Reading an antibody interface with HigA

The target is a bacterial addiction module antidote protein of the HigA family, or possibly one domain of it.

Target sequence: MGVSRRTVNEVCTGKRTVTVETALMLAKVFDNTPDFWLNLQRRNDIWNVFHIPEKKARIDKARPLRDAFAGV

The binder is an antibody Fv with a heavy chain (HC) and a light chain (LC), numbered sequentially along each chain and not by an antibody scheme.

Starting design: VH: QVQLVQSGGGVVQPRRSLRLSCAASGFTFSSYYMHWVRQAPGKGLEWVAVIYDNGINKYYADSVKGRFTVSRDNSKNTLYLQMNSLRAEDTSVYYCAREMKVTGSSGGFILALDTWGQGTLVTVSS VL: QPVLTQPPSASGSPGQRVTISCSGSSSLFVAVAVNWYQQLPGTAPKLLIYSNNKRPSGVPDRFSGSKSGTSASLAISGLQSEDEAVYYCAAPGYNDPNAVVFGGGTKLTVL

This is the structural model for those sequences.
């Protein structure tokens, strides 16, 4: 197998980072796609970023590129 | 106390558009991920879409991708589903639903829908 | 695409215990949480069990859930006439943890 029950639990609860290598291994073990596991990591990361006020504030300051050229 | 009240359904012709609304009360709407789920007459439940509390991240079932757009207005505590290019197979009762928050979990891999609206019938017929 | 398979129907008499099964077609089912929904006739679904075996506030303890391997079960003890409904299991999608997959539903008849 090469993947422990602890590793799977930690990934599912967001306690363990999903690398590309881990995603490929988990997809093989669970007979699904690497994208499921990478998307799980992305879901965790998005949650964490938007629940840290400093990071959310930086994102809220970003502007579309079209707005940067407006009024030239 | 926690409520989702839906509106905006009706009968429409194929290839037309319709917008559904779901008004939230009794909870902090801006902190919850929201879903749309539909049910064709006499059939089972089909997941349609989710939108994150940030209003940016949106994901759709393949059956509606490119035709439906989920959105939200956190200042009005309202969830929307814009349905374009409607087809007969889109005929369903549409439910809005709130995703349960799980303590100590990053976005809750539980993916449970703990509060549902009353449902809105959309009939697509020529 | 993974499928959640439920029997299309189940039945029991008042006071009896009934179980409803849910089988996942993918090994992913072992790793993910299974939720259960009750849909009474003419109403919206209601969350009955989450995270395999947990009850939301207000759900009687005669409803219980379990999961073992690629199979999950909803058990209803002390069956009552108001339990007549369609029961759905649900889990995250095969390729997308943002997607919900529902079983086909089990129509429970109380005899």

The site is mostly helical. At the outset, the LC covers target F30, the loop from D31 to T33, and F36, W37 and N39. The HC meets target I46, W47 and F50, and both chains reach L40 and R43.

Every structure and binding effect described here is computed, and none is measured. Each variant is made from, and compared with, the best design so far, called the baseline. Binder residues carry an HC or LC label, and unlabelled residues belong to the target.

1. What is the expected effect of LC S27A on binding? Prediction: likely comparable to the baseline. The serine in CDR-L1 packs against target F30, and alanine does the same. The hydroxyl therefore seems to add little beside this aromatic ring. The starting design remains the baseline.

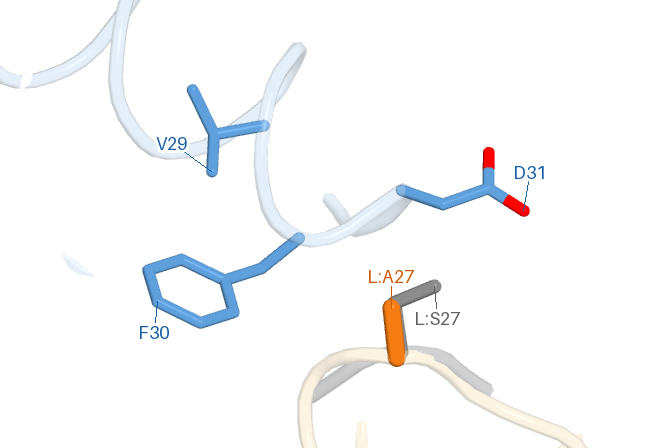
LC S27A beside target V29, F30 and D31, with the old side chain gray, the new one orange and target residues blue. Only one of the repeated predictions is pictured each time, with dashes for its possible hydrogen bonds; a bond that most other predictions lack is treated as absent in the text.

2. Do HC Y52I, HC F109N and LC Y94F together weaken binding? Prediction: yes, they do. In the baseline, HC Y52 rests against target I46 and HC F109 against L40, while LC Y94 lies along D31 and N32 and hydrogen-bonds to the D31 backbone. The variant cannot be placed reliably on the target, so its contacts are unknown. Removing two aromatic rings and a hydroxyl could cost both packing and hydrogen bonding, but no single mutation can be blamed. All three are dropped.

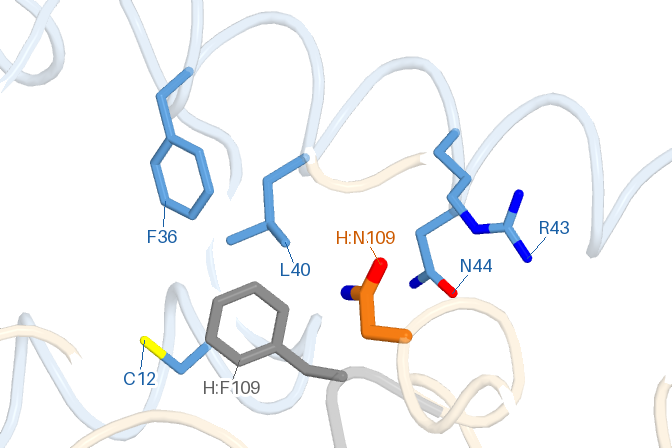
HC F109N with target C12, F36, L40, R43 and N44.

3. Are LC S27T and LC P97G likely to make the binder stickier? Prediction: no, likely far less sticky. LC S27 touches target F30, and LC P97 in CDR-L3 sits against F36, N39 and L40. No dependable binding arrangement emerges for the variant. Proline offers a nonpolar ring and restrains its loop, and glycine does neither. That makes it a plausible culprit, though the threonine is not tested separately. The baseline stands.

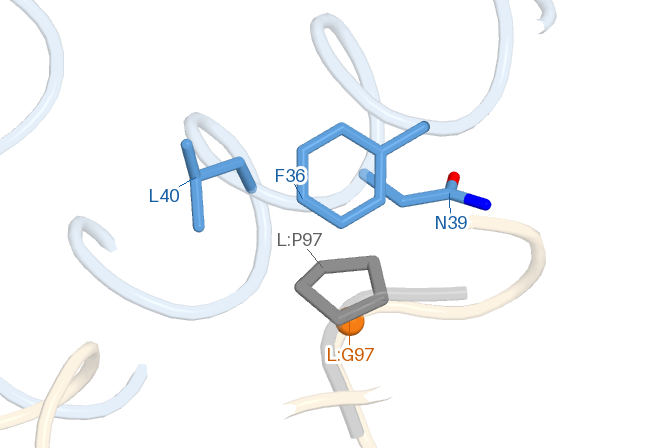
LC P97G with target F36, N39 and L40.

4. Is binding worse or better with HC S106E, LC S26Y and LC P97K? Prediction: much worse. Both serines lie at the fringe, with HC S106 grazing target T13, G14, N44, W47 and N48, and LC S26 grazing F30 and D31. Again the model cannot settle how the variant sits. This variant and the previous one share the loss of LC P97, which suggests that its compact ring suits the patch around F36 and L40. The two larger replacements at the fringe could also contribute. None is kept.

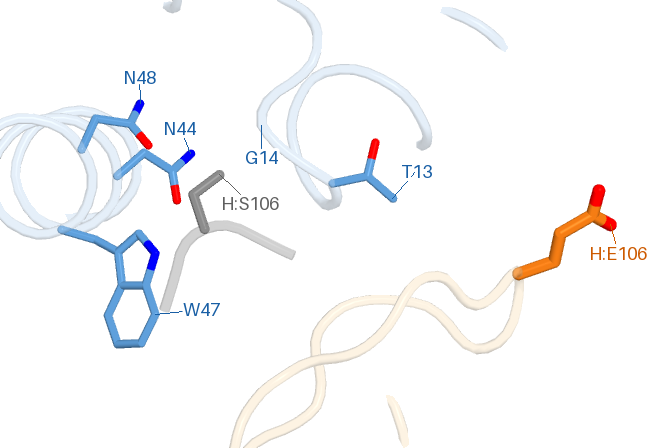
HC S106E with target T13, G14, N44, W47 and N48, the variant being laid onto the earlier design's pose.

5. If we make LC S27A and LC Y94S, do we lose affinity? Prediction: no, affinity is kept. The alanine again packs on target F30. Serine at LC 94 gives up the tyrosine's packing on D31 and N32 and its hydrogen bond to the D31 backbone, but uses its own backbone to bond to N32. This polar target loop apparently does not require an aromatic partner. With no clear gain, the baseline is unchanged.

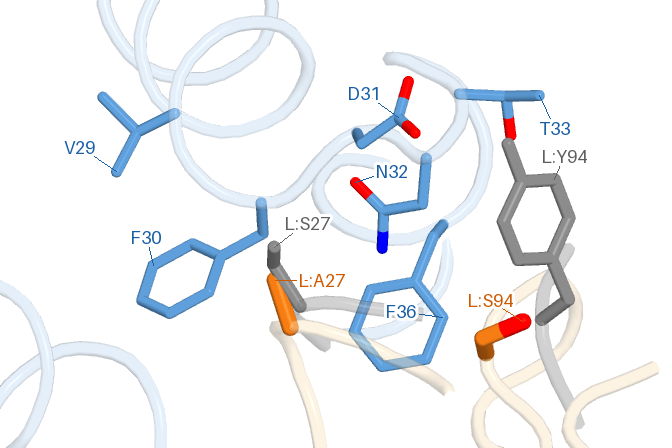
LC Y94S and LC S27A with target V29, F30, D31, N32, T33 and F36.

6. How are HC Y33F, HC K101R and LC S27A expected to compare with the baseline? Prediction: binding is likely improved. Phenylalanine at HC 33 keeps the tyrosine's packing on target R43 and W47, and LC A27 stays against F30. In CDR-H3, the lysine only brushes W47, whereas arginine packs on it and hydrogen-bonds to H51. Elsewhere, HC Y52 reaches R43, and LC N95 bonds to the T33 backbone. Arginine's flat, hydrogen-bonding tip suits a tryptophan with a histidine nearby, so it may explain the gain, but it is not isolated. All three mutations enter the new baseline.

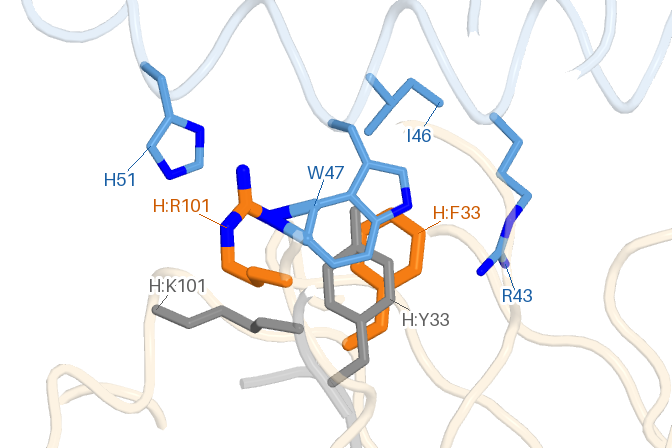
HC Y33F and HC K101R with target R43, I46, W47 and H51.

7. Does HC G108Y weaken binding? Prediction: no, it strengthens it. The glycine in CDR-H3 lies at the margin of target C12 and T13, and tyrosine makes only glancing contact with these and R5. Its own contacts hardly explain the result. However, neighbouring HC F109 now packs on C12, and HC S31 on H51. The benefit may thus be indirect, perhaps because replacing a flexible glycine seats the loop differently. This variant becomes the baseline.

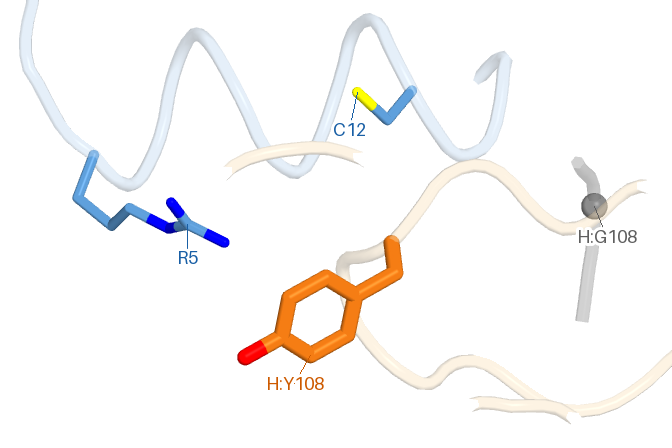
HC G108Y with target R5 and C12, the old binder being laid onto the new pose.

8. Is HC F109M likely to make the binder stickier? Prediction: no, likely less sticky. The phenylalanine packs against target C12, L40 and R43. Methionine retains C12 and L40 and reaches F36, but lets go of R43. Both side chains are hydrophobic, so the difference probably lies in shape: a flat, rigid ring can lie against an arginine in a way that a flexible chain cannot. HC F109 stays.

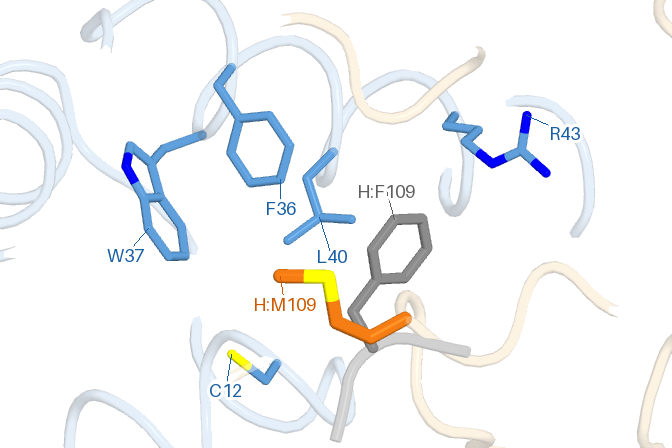
HC F109M with target C12, F36, W37, L40 and R43.

9. Is binding worse or better with HC E99Y and HC G107D? Prediction: worse. HC E99 forms a salt bridge with target R43, which the tyrosine merely skims. HC G107 lightly touches N9, C12 and T13, while aspartate finds no lasting partner. LC P97 gains a backbone hydrogen bond to R43, but HC F109 loses its packing there and HC S31 loses its packing on H51. The broken charge pair is the likeliest cost, although the aspartate may also disturb CDR-H3. Neither mutation is carried forward.

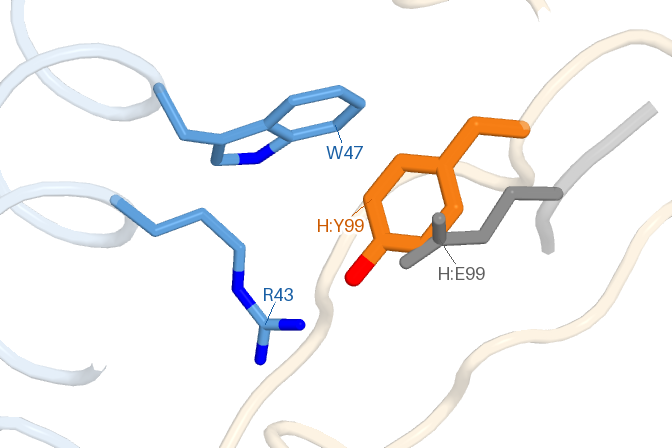
HC E99Y with target R43 and W47.

10. If we make HC S31Y, HC F33L and LC V30S, do we lose affinity? Prediction: no, affinity is about the same. Tyrosine at HC 31 still packs on target H51 but lacks the backbone hydrogen bond that serine makes to it. Leucine at HC 33 only grazes R43 and W47, where phenylalanine packs. LC 30 keeps its backbone bond to R5, an interaction that needs no particular side chain. The contacts do not explain why the losses cost so little. The baseline holds.

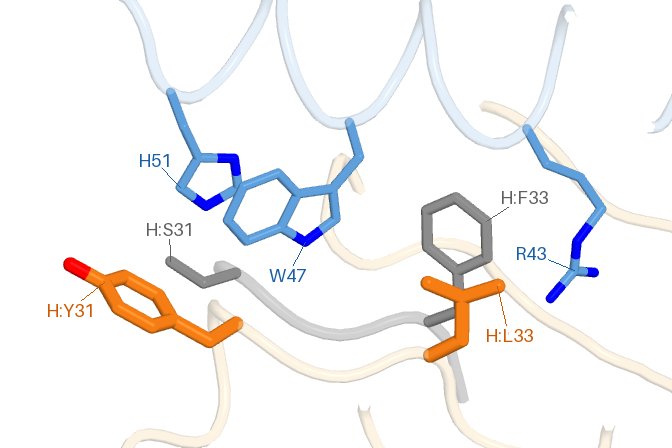
HC S31Y and HC F33L with target R43, W47 and H51.

11. What binding outcome should we expect from HC F33V, HC D53W and LC N95F? Prediction: likely much impaired relative to the baseline. Valine at HC 33 keeps target R43 but loses W47. Tryptophan at HC 53 packs on R43, I46, W47 and H51, in a region that aspartate scarcely reaches. Phenylalanine at LC 95 still touches T33 but cannot make the asparagine's hydrogen bond to its backbone.

Although HC Y108 picks up N44, packing is lost between HC S31 and H51, HC Y52 and I46, and HC F109 and R43. The bulky tryptophan may gain its contacts by displacing its neighbours, though the other mutations could share the blame. All are discarded.

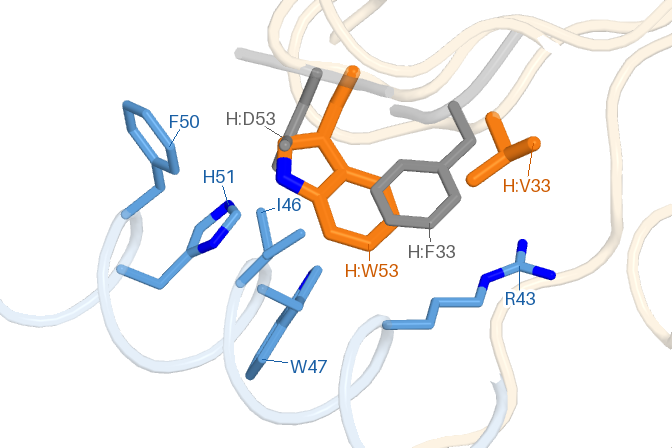
HC D53W and HC F33V with target R43, I46, W47, F50 and H51.

12. Do HC D53T and LC A27V weaken binding? Prediction: no, binding looks unaffected. Threonine in CDR-H2 turns the aspartate's faint contact with target F50 into packing, and HC E99 now packs on W47. Valine at LC 27 meets F30 just as alanine does. Small, uncharged side chains seem acceptable beside both rings, but the added packing brings no clear advantage, so the baseline stays.

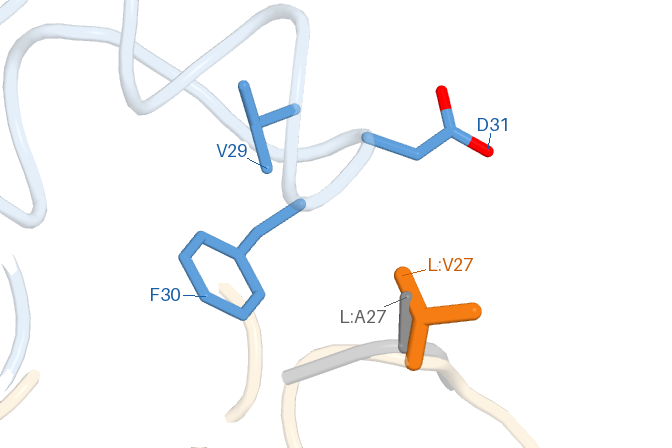
LC A27V with target V29, F30 and D31.

13. Are HC Y52F and LC D96G likely to make the binder stickier? Prediction: no, likely much less sticky. HC Y52 packs on target R43 and I46, whereas phenylalanine lies against I46, W47 and F50. LC D96 only brushes F36, and its glycine replacement makes a backbone hydrogen bond to R43.

The whole binder shifts on the target. HC F33 trades R43 for F50, HC V50 meets W47, and HC D53 forms a salt bridge with K56. Meanwhile, HC S31 stops packing on H51, and the salt bridge from HC E99 to R43 breaks. Either mutation could cause the move, and the new contacts apparently fail to make up for the loosened hold on R43. Neither is kept.

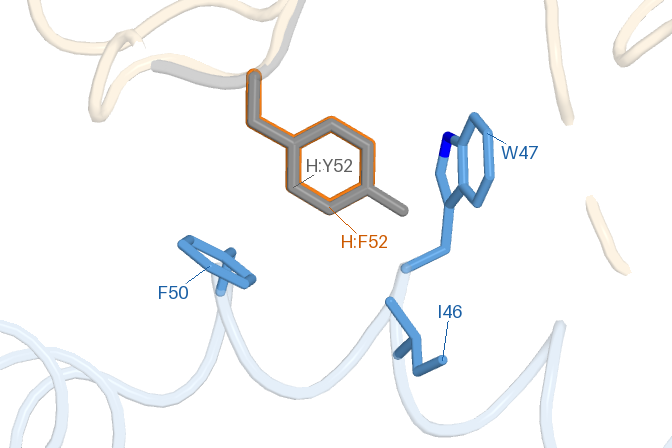
HC Y52F with target I46, W47 and F50, the old binder being laid onto the new pose.

14. Is binding worse or better with HC Y52S? Prediction: worse. The tyrosine spans target R43 and I46, while serine makes no stable contact with the target. Because this mutation stands alone, it shows that the position matters in the model. A hydroxyl without the ring seems too short to reach the helix. HC Y52 is retained.

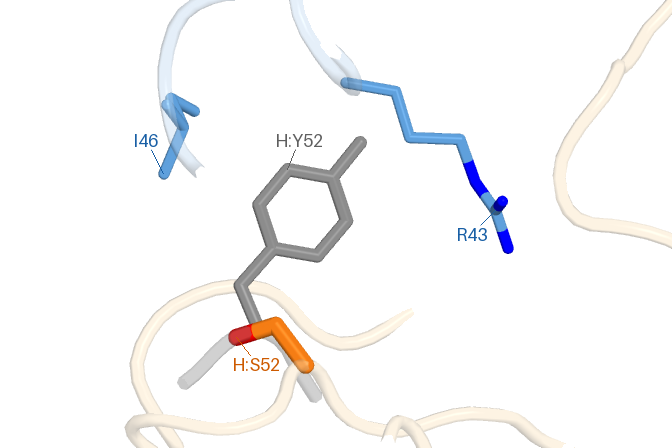
HC Y52S with target R43 and I46.

15. If we make HC S31I and HC D53S, do we lose affinity? Prediction: no, we gain it. Isoleucine in CDR-H1 gives up the backbone hydrogen bond to target H51 but spreads its packing from H51 to F50 and K56. Serine at HC 53 settles against F50, which aspartate hardly touches. HC F33 also gains I46, HC E99 packs on W47, and LC P97 makes a backbone bond to R43. A branched hydrophobe with a small, neutral neighbour plausibly suits this aromatic patch, though their contributions cannot be separated. Both mutations are carried forward.

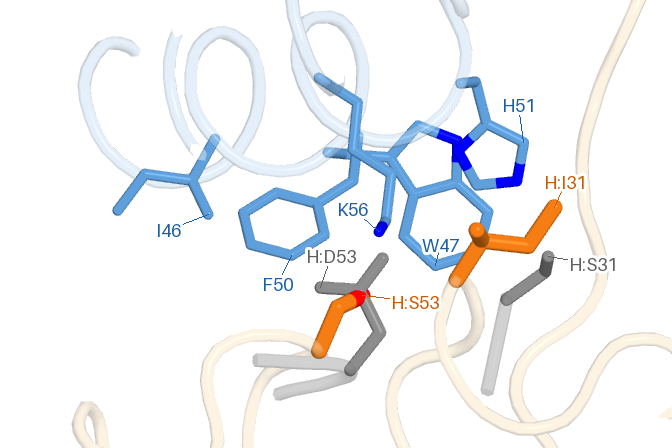
HC S31I and HC D53S with target I46, W47, F50, H51 and K56.

Variant 15 is the best design overall, combining HC S31I, Y33F, D53S, K101R and G108Y with LC S27A. It is predicted to bind far better than the starting design, with moderate confidence in the modelled interface.

Final design: VH: QVQLVQSGGGVVQPRRSLRLSCAASGFTFSIYFMHWVRQAPGKGLEWVAVIYSNGINKYYADSVKGRFTVSRDNSKNTLYLQMNSLRAEDTSVYYCAREMRVTGSSGYFILALDTWGQGTLVTVSS VL: QPVLTQPPSASGSPGQRVTISCSGSSALFVAVAVNWYQQLPGTAPKLLIYSNNKRPSGVPDRFSGSKSGTSASLAISGLQSEDEAVYYCAAPGYNDPNAVVFGGGTKLTVL

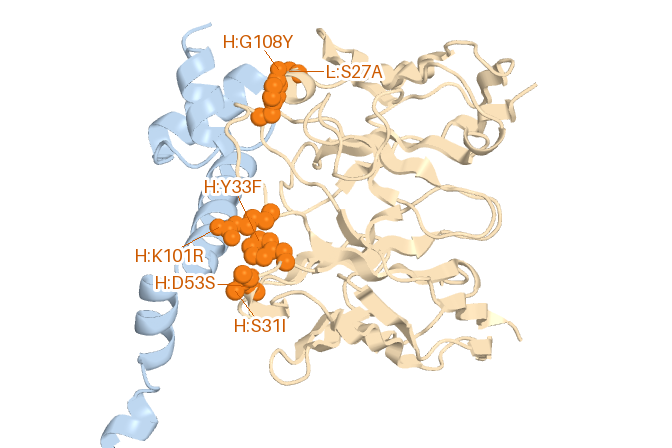
The whole final complex, with the target pale blue, the binder pale orange and the side chains that differ from the start shown as orange spheres.

What, then, does this target want from a binder? The predictions favor surrounding R43, with an acidic partner at HC 99, a hydrogen bond from LC N98, and rings at HC Y52 and HC F109 that also cover I46 and L40. Single mutations support those two rings directly, as they do tyrosine over glycine at HC 108.

Around W47, F50 and H51, the predictions favor HC F33, HC R101, hydrophobic HC I31 and a small, neutral residue at HC 53, although this evidence comes from combined mutations. On the LC side, they favor keeping LC P97 against F36 and L40, and the hydrogen bond from LC N95 to T33. LC L28 packs on F36 and W37 but is never varied, while LC 27 and LC 94 appear more forgiving.

The changes to avoid, on these predictions, are removing the rings at HC 52 and HC 109 and, less certainly, breaking the R43 salt bridge, replacing LC P97 or crowding HC 53. New contacts tend to help only when the existing hold on R43 survives.